The target is a DUF1858 domain-containing protein from Sharpea.

Target sequence: MFTSQVDMKMVLEINKSLRDHHMLSEVHTYSGCATCGLRLMRKNNEDINMILDIIQDYLDTKWMKVSLNAYDEEMLYINSKFE

Starting minibinder sequence: SSIPELRSMIAEAKQLIPQHKDRAARLRAAGDSAKTRSDLRDTLFMLGDYQMALVLFQADLARKEAAANN

Co-folded model of the target and the binder:
């Protein structure tokens, strides 16, 4: 799917999770569009799989999953695990 | 979100906004390169997200506090 289910609370909490794991990489919306997915701003060549694991650990408590766009490794989608 | 959660997120956004303003200022002073332009653009997007979050959380807090007082 090309849509995402994220709100500003999740954006703050995801970025806090990354900071807590000592990552410099961050995520942001596309100009406040919560359903347009998140841009991943990868820094210091940090491992994409580690970043996704950190985000997924946060999302597990919310029954949600993160996926990487097959055509754009800087685009993340957050959706329910039921779909 | 609960009132305590909203207060915590508001406090966090209030800390992050000046940090990202400061980061943007440092990037402008660092000189013009492809990397600094890219980093500046991303920093400004982050700043916009936190400013939006602050407005939304403050509005939500006001609504919840009014409801709790009735």
């Amino acid at each position: 799917m090309f849509t995402s289910q994220v709100d500003m609370k999740m954006v703050l909490e995801i970025n806090k999770s990354l900071r807590d794991h000592h990552m410099l990489s961050e995520v942001h919306t596309y100009s406040g569009c919560a359903t347009c997915g998140l841009r991943l701003m990868r820094k210091n060549n940090e491992d994409i799989n580690m970043i996704l694991d950190i985000i997924q650990d946060y999302l597990d408590t919310k029954w949600m999953k993160v996926s990487l766009n097959a055509y754009d490794e800087e685009m993340l989608y957050i959706n329910s695990k039921f779909e | 979100s609960s009132i305590p959660e909203l207060r915590s997120m508001i406090a966090e956004a209030k800390q992050l906004i000046p940090q990202h303003k400061d980061r943007a200022a440092r990037l402008r002073a660092a000189g013009d390169s492809a990397k600094t332009r890219s980093d500046l653009r991303d920093t400004l997007f982050m700043l916009g997200d936190y400013q939006m979050a602050l407005v939304l959380f403050q509005a939500d807090l006001a609504r919840k506090e009014a409801a709790a007082n009735n």

All structures here are computed rather than measured, as is every verdict on whether a substitution strengthens, weakens or preserves binding.

## Round 1: D49E

D49E makes predicted affinity far lower, and the starting design remains the incumbent. Asp49, on the binder's second helix, rests against target Met8, His28 and Thr29 and hydrogen-bonds to both the backbone and side chain of Thr29. Glutamate keeps the charge but adds a methylene, which may push the carboxylate out of register. The variant yields no reliable bound structure in which to check this.

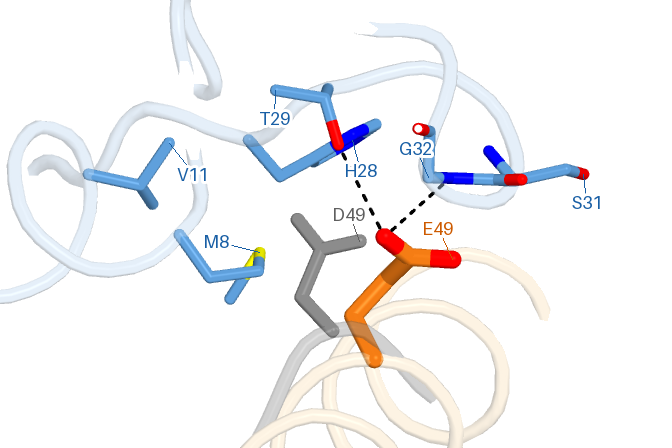
D49E beside target Met8, His28 and Thr29, with the old side chain gray, the new one orange and target residues blue. Here and below, any dashes link polar atoms that lie close in one sampled model; the text follows the consensus of the predictions, so the two can differ.

## Round 2: D42R

The D42R variant is expected to be a weaker binder and is set aside. Asp42, on the binder's second helix, forms a salt bridge with target Arg39 and touches Met41. Arginine keeps the Met41 contact and reaches target Glu74 and the Leu40 backbone, but puts a positive charge beside Arg39. Binder Asp39 also loses its bridge to target Lys43, so the electrostatic costs probably outweigh the gains.

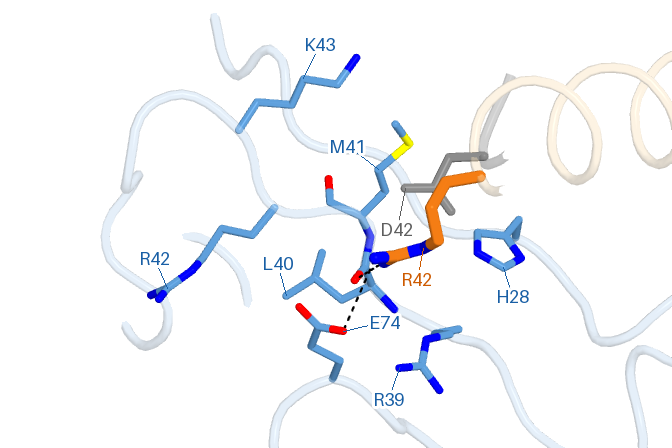
D42R among target Arg39, Leu40, Met41, Lys43 and Glu74.

## Round 3: A13L

With A13L, predicted affinity is higher, and this design becomes the incumbent. Ala13, on the binder's first helix, has no lasting contact with the target, whereas leucine reaches target Leu12. Covering this nonpolar side chain plausibly explains the gain. Elsewhere, binder His20 acquires a hydrogen bond to target Glu26, and binder Phe57 gives up its contact with Leu12.

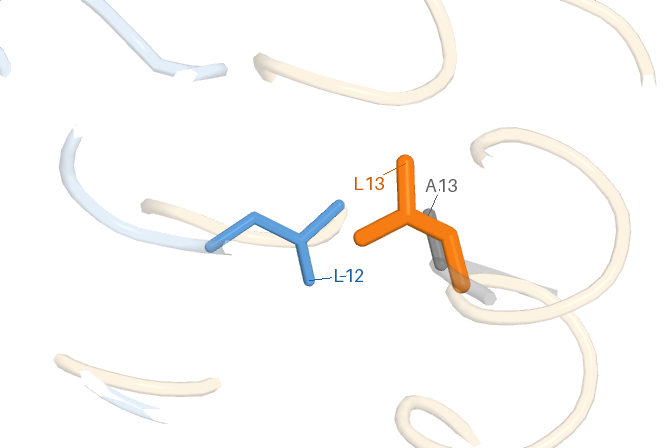
A13L next to target Leu12.

## Round 4: F57Y

F57Y is expected to give a much weaker binder than the new incumbent and is dropped. Phe57, on the binder's second helix, lies against target Met8 and Lys9. Tyrosine stays on Met8 but exchanges the packing against Lys9 for a hydrogen bond to its backbone. That bond may not repay the cost of taking a hydroxyl out of water.

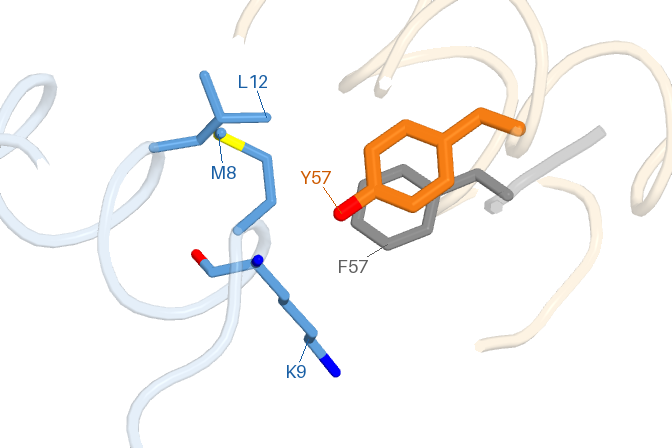
F57Y with target Met8, Lys9 and Leu12.

## Round 5: F57M

Predicted affinity is far lower with F57M, so the incumbent stands. Where the phenyl ring covers target Met8 and Lys9, methionine only grazes Met8 and Leu12. Hydrophobic character alone seems insufficient, perhaps because a flexible chain lacks the ring's broad, rigid face.

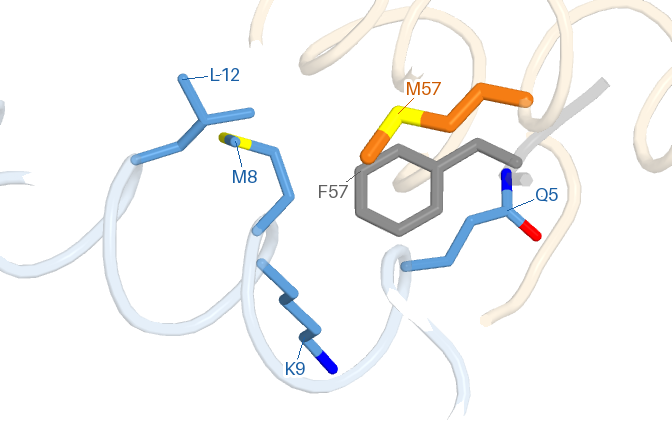
F57M near target Gln5, Met8, Lys9 and Leu12.

## Round 6: F45M

F45M gives a much lower predicted affinity and is not kept. Phe45, on the binder's second helix, leans on target His28, and so does methionine. The difference may lie in the quality of that contact, since an aromatic ring suits a flat imidazole. Binder Asp42 also loses a hydrogen bond to His28, and binder Asp49 its packing against target Thr29.

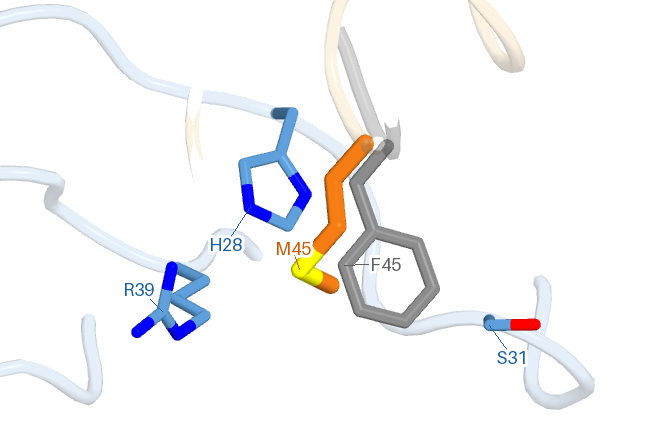
F45M with target His28, Ser31 and Arg39.

## Round 7: D49K

A weaker binder is expected from D49K, and aspartate stays. Lysine touches target His28 but loses the contact with Met8 and the hydrogen bonds to Thr29, a likely source of the penalty. The contacts do not make clear why reversing the charge costs less than lengthening the acid to glutamate.

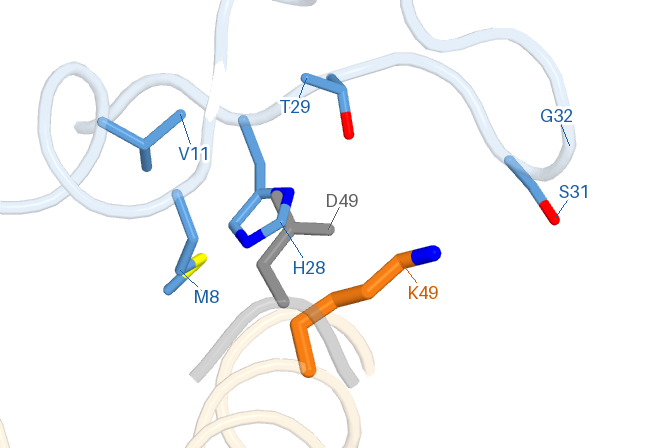
D49K beside target Met8, His28 and Thr29.

## Round 8: F45L

With F45L, predicted affinity is far lower, leaving the incumbent in place. Leucine preserves the contact with target His28, although binder Glu12 comes away from target Leu12. Both leucine and methionine reach the histidine yet fare poorly, which supports a preference for an aromatic partner.

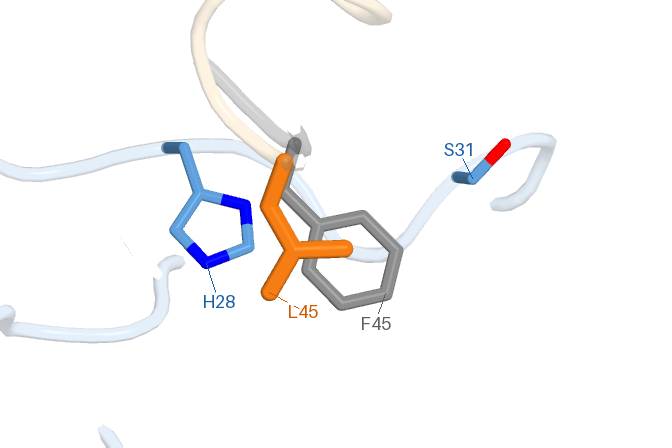
F45L next to target His28 and Ser31.

## Round 9: S1A

The S1A design is expected to be a much weaker binder and is discarded. Ser1, in the loop at the binder's N terminus, hydrogen-bonds to target Lys9. Alanine has no hydroxyl and makes no persistent contact. The lost bond may contribute, though the penalty is surprisingly large for a terminal residue.

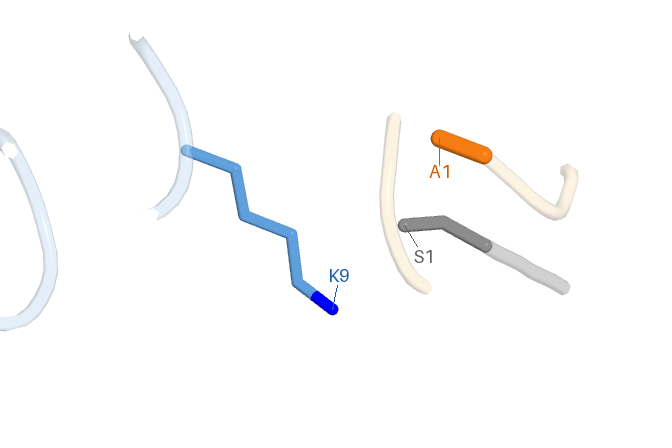
S1A near target Lys9.

## Round 10: F57V

F57V leaves predicted affinity far lower, and phenylalanine is retained. Valine still meets target Lys9 but no longer reaches Met8, and binder Glu5 loses its salt bridge to Lys9. Binder Leu56 picks up a contact with Met8, apparently too little to replace the ring.

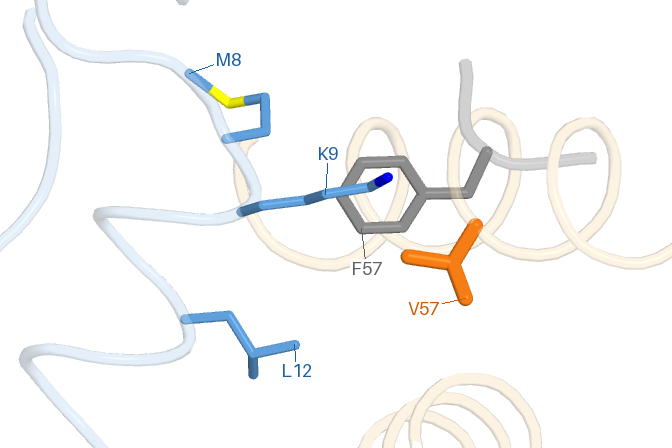
F57V with target Met8, Lys9 and Leu12.

## Round 11: E12N

Predicted affinity is much lower for E12N, which is not carried forward. Glu12, on the binder's first helix, lies along target Leu12 and forms a salt bridge with Arg19. Asparagine is shorter and neutral, so it would forfeit the bridge and perhaps the packing. This remains an inference, because the variant cannot be placed on the target with confidence.

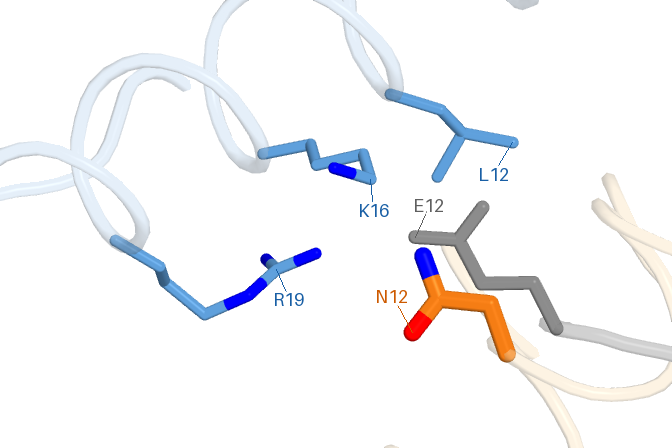
E12N among target Leu12, Lys16 and Arg19.

## Round 12: D49S

D49S is expected to make a far weaker binder, and the incumbent holds. Serine only brushes target Met8 and Thr29, without aspartate's hydrogen bonds to the latter. Taken with glutamate and lysine, it suggests that this site selects for a hydrogen-bond acceptor held at a particular distance from the helix.

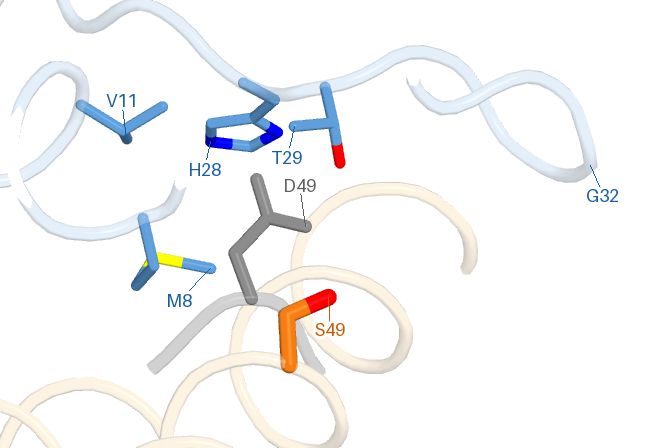
D49S beside target Met8, His28 and Thr29.

## Round 13: S1G

For S1G, predicted affinity is far lower, so serine stays. Glycine replaces the hydrogen bond to target Lys9 with a marginal contact, while binder Leu16 gains one with target Arg19. Both substitutions at this position remove the hydroxyl, but the contacts scarcely account for effects of this size.

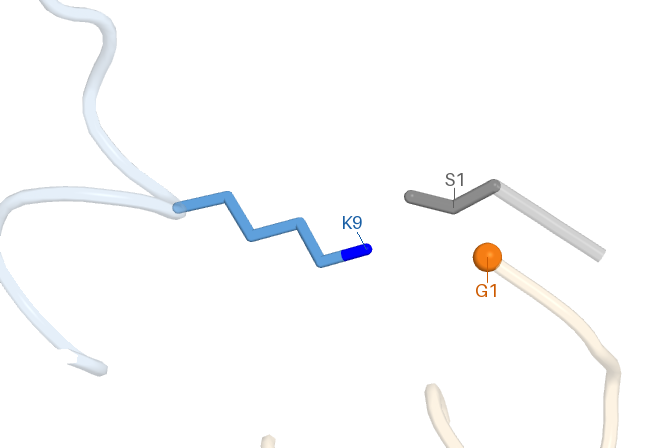
S1G near target Lys9.

## Round 14: F57L

A much weaker binder is expected with F57L, and it is rejected. Leucine loses the ring's packing against target Met8 and Lys9 and merely skims Leu12. As with methionine and valine, a nonaromatic side chain seems unable to cover the same surface.

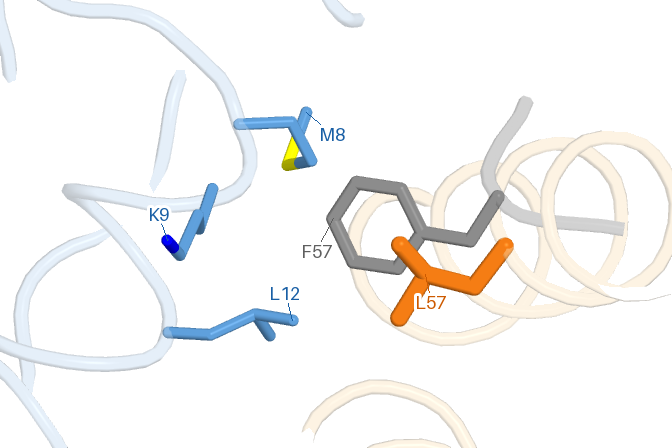
F57L with target Met8, Lys9 and Leu12.

## Round 15: Y50L

Y50L brings a far lower predicted affinity and does not displace the incumbent. Tyr50, on the binder's second helix, presses against target Leu12 and hydrogen-bonds to Asn15. Leucine cannot form that bond and hardly reaches Leu12. Binder Met9 and Glu12 also lose contact with Leu12, although Phe57 regains it, so the tyrosine may help organize the surrounding packing.

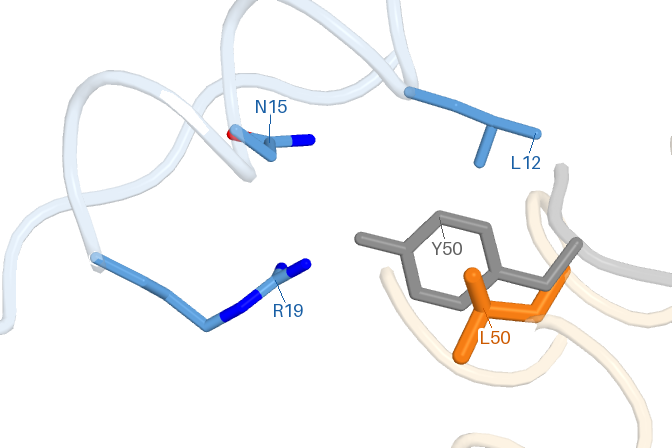
Y50L among target Leu12, Asn15 and Arg19.

## Round 16: A53M

The A53M variant is expected to be a stronger binder and becomes the incumbent, carrying A13L with it. Ala53, on the binder's second helix, touches only target Met8, whereas methionine extends across Met8, Val11 and Leu12. It probably fills nonpolar space that alanine leaves open. Binder Leu16 also gains a contact with target Arg19, and binder Asp42 a salt bridge to target Lys43.

The hydrogen bonds from binder Ser1, Asp42 and Tyr50 to target Lys9, His28 and Asn15, respectively, disappear. None therefore seems indispensable in this design.

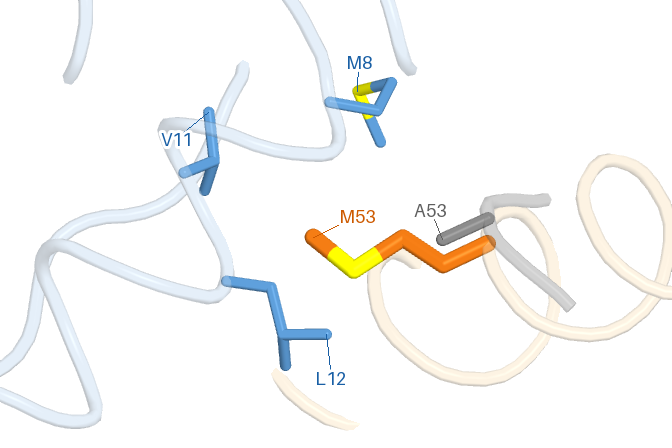
A53M beside target Met8, Val11 and Leu12.

## Round 17: F57Y

F57Y, now made alongside Met53, again gives a far lower predicted affinity and is dropped. Binder Phe57 still lies on target Met8 and Lys9 in the incumbent, but the tyrosine variant has no dependable bound structure. The hydroxyl may suit this site poorly whichever residue occupies position 53.

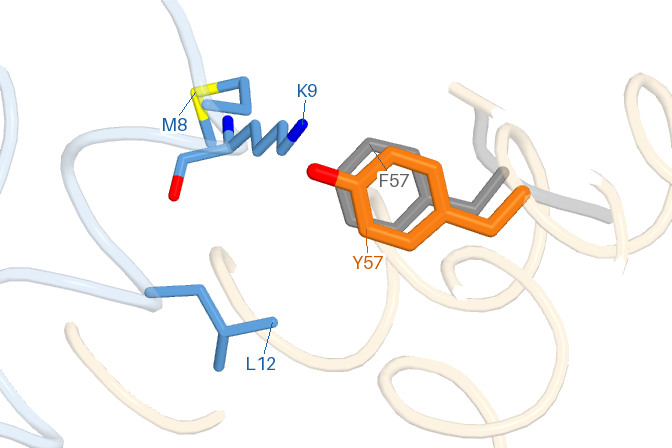
F57Y in the Met53 design, with target Met8, Lys9 and Leu12.

## What the predictions favor

The best design combines A13L and A53M, and its predicted affinity is far higher than that of the starting design. Its interface is modelled with confidence.

Final sequence: SSIPELRSMIAELKQLIPQHKDRAARLRAAGDSAKTRSDLRDTLFMLGDYQMMLVLFQADLARKEAAANN

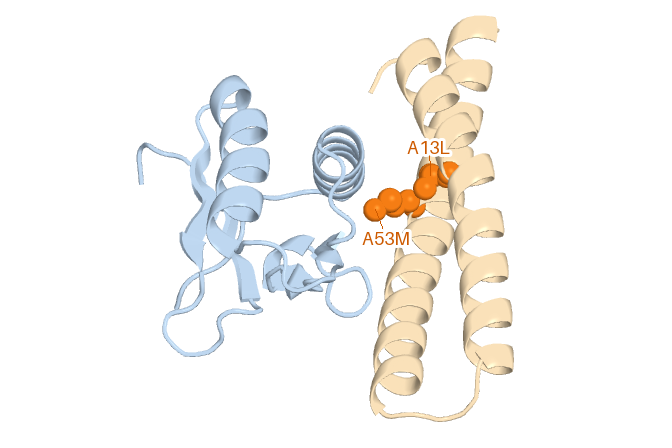
The final complex, with the target pale blue, the binder pale orange and the side chains introduced by A13L and A53M as orange spheres.

The predictions favor fuller nonpolar coverage of the target's helical patch at Met8, Val11 and Leu12. Binder Leu13 and Met53 supply it where alanines fall short. Around them, large rings are preferred: tyrosine over leucine at position 50, and phenylalanine over every alternative tried at 57.

Along the target's strands and adjoining loops, the favored binder places aromatic Phe45 against His28 and the short carboxylate of Asp49 against Thr29. Acidic side chains are preferred opposite the target's arginines, with binder Asp42 facing Arg39 and, on the helical side, binder Glu12 facing Arg19. Serine is favored at position 1, for uncertain reasons.

The changes to avoid, by these predictions, are replacing interface rings with nonaromatic chains, adding a hydroxyl to Phe57, altering the reach of Asp49, and neutralizing or reversing an acid that pairs with a target arginine.